# Mutating a nanobody against UPF0102 protein AZC_4471

The target is UPF0102 protein AZC_4471 from Azorhizobium caulinodans.

Target sequence: MARPPPPDTPARRRKQAAHARGLAAEDRAAAVLEAQSFRILARRLRTSAGELDLVARRDDLLVFCEVKLRRSLAEAAESLQLRQRRRIIAAAELFLADHPELAPLAMRFDAILLGRDGGAEHLEGAFELEG

Starting nanobody, numbered sequentially along the chain: EVQLVESGGGLVQPGGSLRLSCAASGFTIGSYFTAWYRQAPGKGRELVAGITFGGTTYYADSVKGRFTISRDNAKNTLYLQMNSLRPEDTAVYYCAALVELPSNPKEAKFYWGQGTLVTVSS

The two are predicted to dock like this:
């Protein structure tokens, strides 16, 4: 009767593995923040200006944290400095505008850099608003 | 130091108009997120309208079509034009800006003005 569905292709398996590595990277980054007593308020939060990877709070500090996974820690560091700063800032501004209960907090932009070689680094204050 | 000074509040009849002004000093208003919030008696402070560095505006649903946020970079001033005012618009209106801390530019917070009272009453 019906033929079995075609097996997974190597291209499909590679795409699924890349997606899984991205989810694992965000879990690793969340764990880094939680180990420093941050509470995660949101993950992969969409705004009209873009997506915020992690939003976290510790005491009176609100952190918008980007997660970068590359082949090595050095590549992850370079990629952060070359893109997306303005988009992340605009997304954070819109998030704060929609959450006036958080407006009294100080806020900061962090990055967590992960290498597939196992390296990891948490950059506090990775970039500034306009300043 | 960052300072925000609101003006233009007052008593107005329903259906009337007011224009609020917020004079900013200590930062360039066009380079930062700035906004109007309001607080009615017994209620929390809520966003009314905001404008981003790039000029994108945001409005609370309750004021869309009636209020317009704008800024004049030459005067370093933020405005809120309020038309078709209703009694539920009665509140203290606050100007706000998200600006870096002078002691640590890696951090930022909202700075607030003292507020200006708007009363909409027959």
């Amino acid at each position: 009767m019906a033929r079995p569905p075609p097996p997974d292709t190597p291209a499909r398996r590679r795409k699924q593995a890349a997606h899984a590595r991205g989810l694992a990277a965000e879990d690793r980054a969340a764990a880094v923040l939680e180990a420093q007593s941050f509470r995660i308020l949101a993950r992969r939060l969409r705004t009209s200006a873009g997506e915020l990877d992690l939003v976290a709070r510790r005491d009176d500090l609100l952190v918008f944290c980007e997660v970068k996974l590359r082949r090595s820690l050095a590549e992850a560091a370079e990629s952060l400095q070359l893109r997306q700063r303005r988009r992340i800032i605009a997304a954070a501004e819109l998030f704060l505008a929609d959450h006036p209960e958080l407006a009294p907090l100080a806020m900061r932009f962090d990055a967590i850099l992960l290498g597939r070689d196992g390296g990891a680094e948490h950059l506090e204050g990775a970039f500034e608003l306009e300043g | 130091e960052v300072q925000l000074v609101e003006s233009g509040g007052g008593l107005v009849q329903p259906g009337g108009s007011l224009r609020l002004s917020c004079a900013a000093s200590g930062f360039t208003i066009g380079s930062y997120f700035t906004a109007w919030y309001r607080q009615a008696p017994g209620k929390g402070r809520e966003l009314v309208a905001g404008i981003t560095f790039g000029g994108t505006t945001y409005y609370a649903d309750s004021v869309k079509g009636r209020f317009t946020i704008s800024r004049d970079n030459a005067k370093n001033t933020l405005y809120l034009q309020m038309n078709s005012l209703r009694p539920e618009d009665t509140a203290v209106y606050y100007c706000a800006a998200l600006v870096e801390l002078p002691s640590n530019p890696k951090e930022a917070k909202f700075y607030w003005g003292q507020g200006t009272l708007v009363t909409v009453s027959s």

All structures and outcomes here are computed predictions, and none has been tested in the lab.

## E107→D and A108→K

The first variant combines E107→D and A108→K in CDR3, and it comes out far behind the starting design in the prediction. In the parent, binder E107 lies against target R108. Binder A108 makes a backbone-to-backbone hydrogen bond with target strand residue M107 and nestles against M107 and L129.

The variant cannot be placed reliably on the target. A long, charged lysine may not fit where alanine sits, but this variant cannot separate the two mutations.

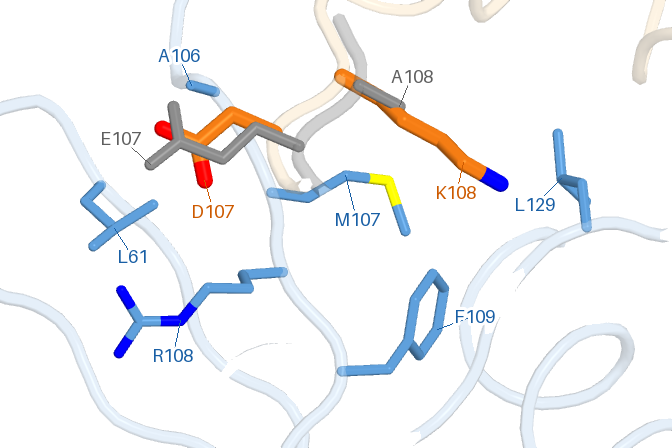
A108→K and E107→D near target M107, R108 and L129, with old side chains in gray, new ones in orange and target residues in blue. In every panel, a dashed line is a polar contact in that particular model; the text goes by what most predictions agree on, which may be fewer bonds.

## V99→L

V99→L, also in CDR3, is predicted to impair binding severely. The parent's valine only grazes target L129, yet with leucine there is no dependable bound arrangement. So slight a contact does not explain the loss, though the β-branched valine may help shape the loop.

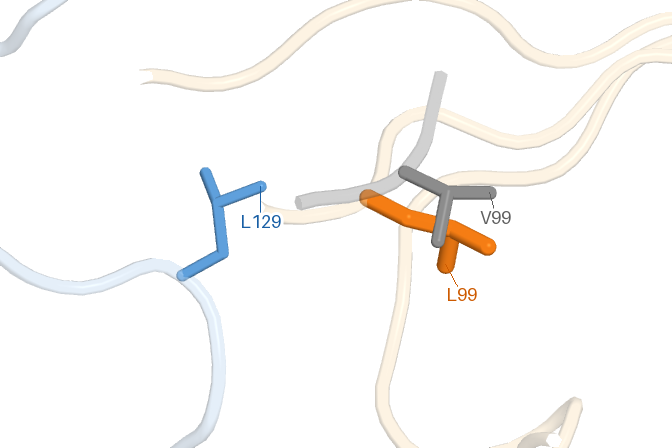
V99→L beside target L129.

## E100→L

With E100→L in CDR3, the variant underperforms the parent in silico. Glutamate rests against target L129 and hydrogen bonds to the backbone of E130, in the target's C-terminal tail. Leucine keeps the L129 contact but cannot make that bond.

Elsewhere, binder S31 and Y32 reach target G131, while binder P105 loses target E128. A purely hydrophobic side chain seems to offer too little at position 100.

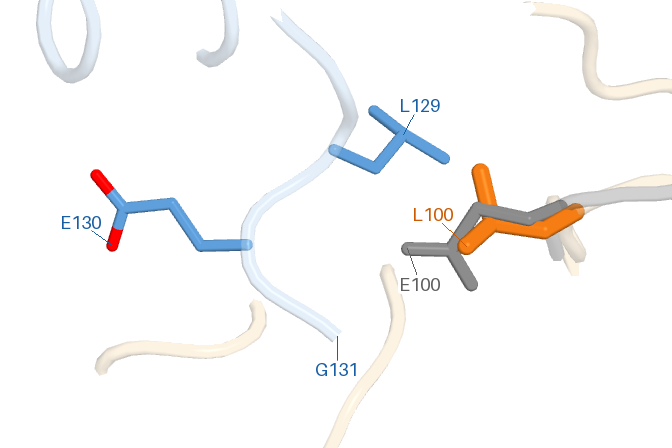
E100→L with target L129, E130 and G131.

## L98→F

The CDR3 mutation L98→F is far inferior by the score. Leucine sits against target M107 and L129. Phenylalanine keeps both and also reaches target E93, L96 and F109. A longer contact list need not mean a better fit: the rigid ring probably crowds a hydrophobic site that leucine already fills.

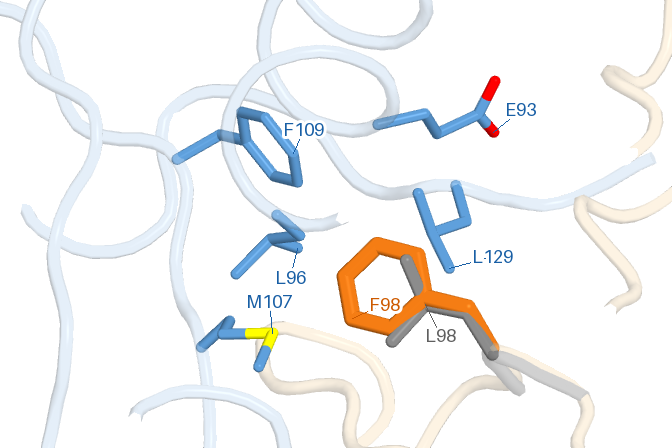
L98→F among target E93, L96, M107, F109 and L129.

## F53→M

F53→M in CDR2 leaves predicted binding about the same, and the parent stays. Phenylalanine touches target R86 and E130, whereas methionine retains only E130. Binder E107 picks up target L61, and binder E100 loses its hydrogen bond to the tail. The aromatic ring appears dispensable.

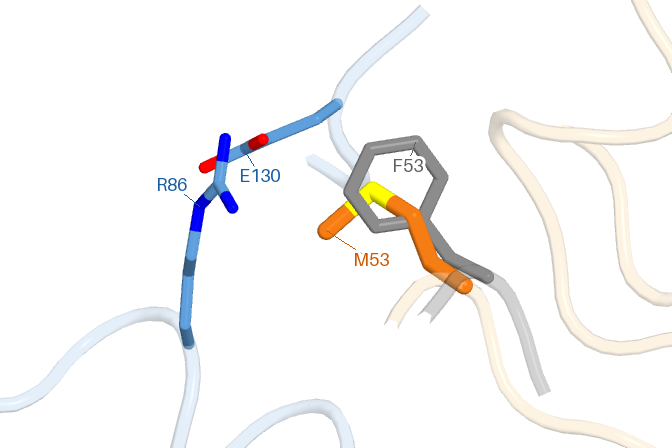
F53→M with target R86 and E130.

## E107→D

On its own, E107→D is predicted to diminish binding sharply. Glutamate leans on target strand residue R108, while the aspartate variant has no trustworthy placement. The charge is unchanged, so the missing methylene is the likely cause, leaving less nonpolar surface to lay against the arginine.

This mutation is enough to produce a large loss, so the first variant says little about A108→K itself.

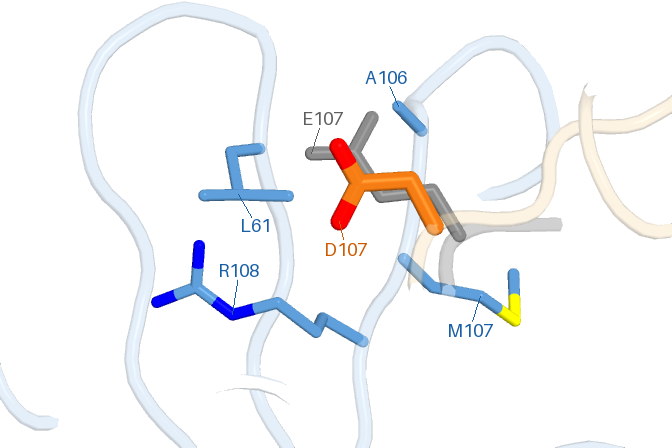
E107→D near target L61, A106, M107 and R108.

## S31→Y

S31→Y in CDR1 ties with the parent in the prediction and is not kept. Serine just brushes target E130, and tyrosine finds no lasting partner. Binder E100 also loses its bond to the backbone of target E130. Position 31 looks peripheral enough to tolerate bulk without benefiting from it.

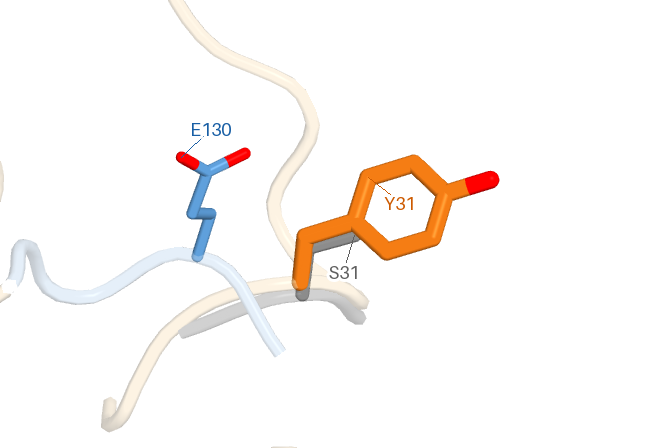
S31→Y beside target E130.

## E100→K

The charge reversal E100→K is predicted to improve binding, and this variant becomes the parent. Lysine keeps the contact with target L129 and, in place of glutamate's bond to the E130 backbone, lies along target E128 and forms a salt bridge with it. Binder Y32 gains target G131, while binder P105 loses E128.

Those two peripheral shifts also accompany E100→L, which underperforms, so the likely benefit is a positive charge facing an acidic tail.

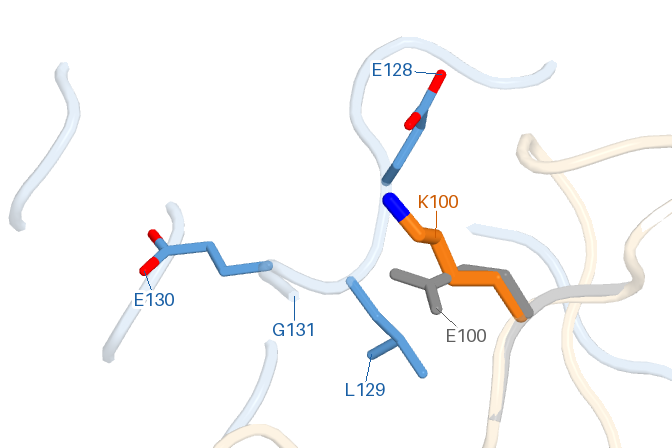
E100→K with target E128, L129, E130 and G131.

## T52→L

Adding T52→L in CDR2 puts the variant ahead in the prediction, and it is carried forward alongside E100→K. Threonine hardly reaches target E93. Leucine settles against both E93 and L94 on the target helix, and the backbone of binder F53 gains a hydrogen bond to E93. The longer nonpolar side chain plausibly fills a gap and seats CDR2 more snugly.

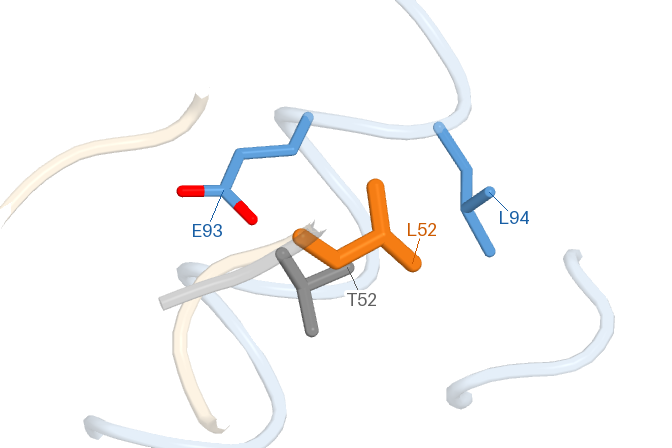
T52→L against target E93 and L94.

## F53→S and K100→R

Together, F53→S in CDR2 and K100→R in CDR3 perform about as well as the parent in silico, so the pair is not adopted. Serine gives up the ring's contacts with target R86, I89 and E130. It keeps the backbone hydrogen bond to target E93 and adds one from its hydroxyl.

Arginine preserves the salt bridge with target E128 but loses lysine's packing against E128, L129 and G131. It bonds to the target backbone at L129 and E130 instead of G131. Both mutations could be neutral, or their effects could cancel.

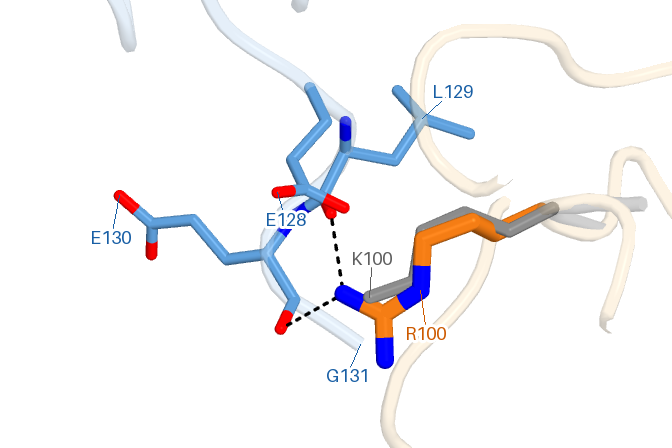
K100→R with target E128, L129, E130 and G131.

## L52→F

L52→F in CDR2 falls far behind the parent in the prediction. Phenylalanine touches the same target residues as leucine, E93 and L94, so the contacts alone do not account for the drop. Since leucine outperforms both threonine and phenylalanine, this spot on the helix probably suits a medium-sized aliphatic group.

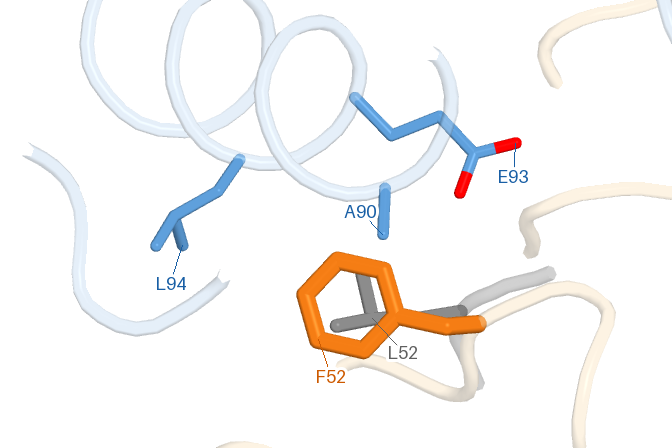
L52→F near target A90, E93 and L94.

## A108→L

A108→L in CDR3 is predicted to impair binding greatly. Alanine holds its methyl against target M107 and L129 while its backbone bonds to that of M107. With leucine, no reliable complex emerges. Backbone pairing brings the chains close together, which presumably leaves little room for a bigger side chain, even a hydrophobic one.

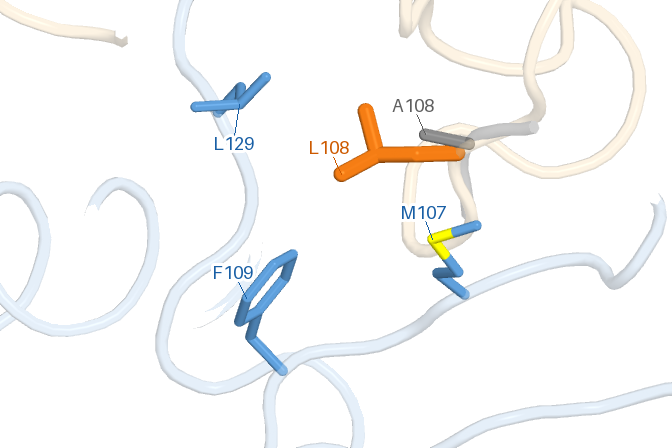
A108→L with target M107, F109 and L129.

## F53→S and E107→L

Pairing F53→S in CDR2 with E107→L in CDR3 is predicted to boost binding, and both mutations join the parent. Serine again trades the ring's packing for a side-chain hydrogen bond to target E93, keeping the backbone bond. Binder E107 touches target L61 and R108 in the outgoing parent, and leucine retains only R108.

Binder Y58 gains a hydrogen bond to target D98, while binder K100 loses its packing against E128 and L129 but keeps the salt bridge. Neither mutation is tested alone, so the gain belongs to the pair. It does suggest that position 107 needs no negative charge to sit against the arginine.

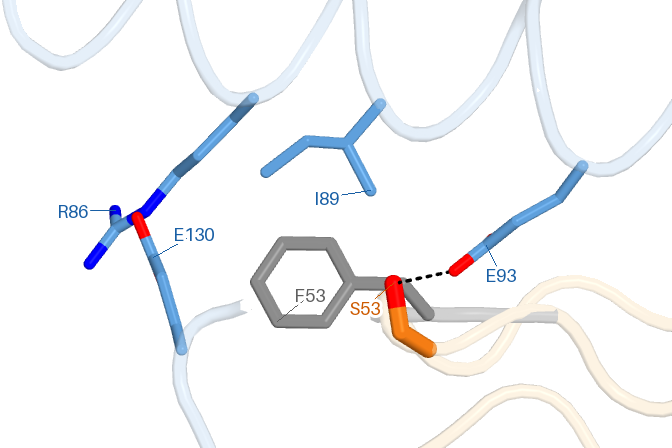
F53→S among target R86, I89, E93 and E130.

## S53→R

S53→R in CDR2 is inferior to the new parent by the score. Arginine reaches target E130 and forms a salt bridge, but serine's backbone and side-chain bonds to target E93 disappear. The new positive charge also lands near target R86. The lost bonds and that repulsion likely outweigh the salt bridge.

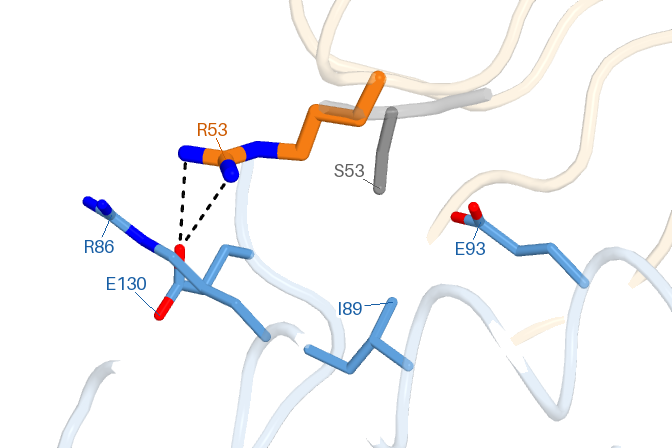
S53→R among target R86, I89, E93 and E130.

## L107→I

L107→I in CDR3 makes no appreciable difference to predicted binding, so leucine stays. Both isomers rest against target R108, which suggests that having enough nonpolar surface matters more here than where the side chain branches.

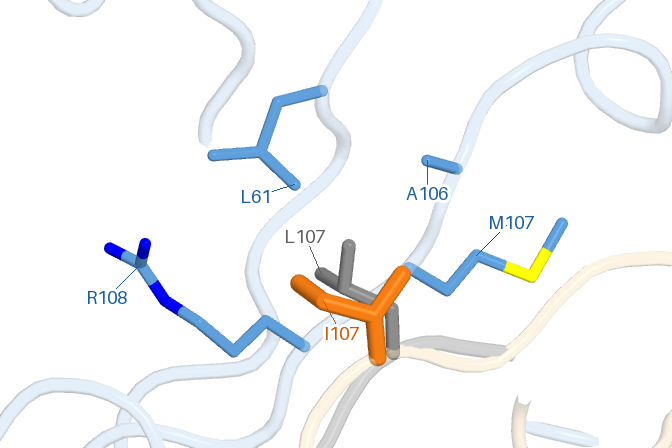
L107→I near target L61, A106, M107 and R108.

## T52→L, F53→S, E100→K and E107→L together

The best design overall carries these four mutations and comes out far ahead of the starting nanobody, with a confidently predicted interface.

Final sequence: EVQLVESGGGLVQPGGSLRLSCAASGFTIGSYFTAWYRQAPGKGRELVAGILSGGTTYYADSVKGRFTISRDNAKNTLYLQMNSLRPEDTAVYYCAALVKLPSNPKLAKFYWGQGTLVTVSS

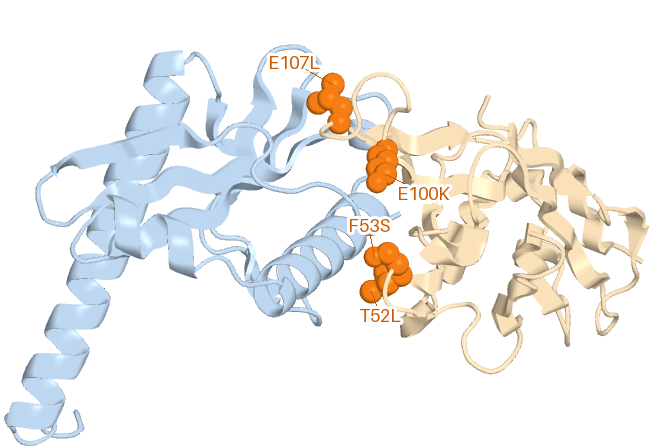
The final complex, with the target in pale blue, the binder in pale orange and the side chains that differ from the start as orange spheres.

## What this target wants from a binder

Around target M107 and L129, the predictions favor a close fit with modest side chains: leucine at binder position 98, valine at 99, and alanine at 108, whose backbone pairs with the target strand. Binder F110 against target L96 and A103, and binder W112 against A103, extend this hydrophobic surface, though neither is varied. At binder position 107, leucine or isoleucine suits target R108.

On the target helix, they favor leucine at binder position 52, against E93 and L94. Position 53 is more tolerant, and the best design uses serine there to hydrogen bond with target E93. Facing the acidic tail, position 100 favors lysine for its salt bridge with target E128. Arginine may serve too, although it is only seen in a double mutant.

The predictions disfavor extra bulk at binder positions 98, 99 and 108, phenylalanine at 52, aspartate at 107, leucine at 100, and arginine at 53, where its charge sits close to target R86.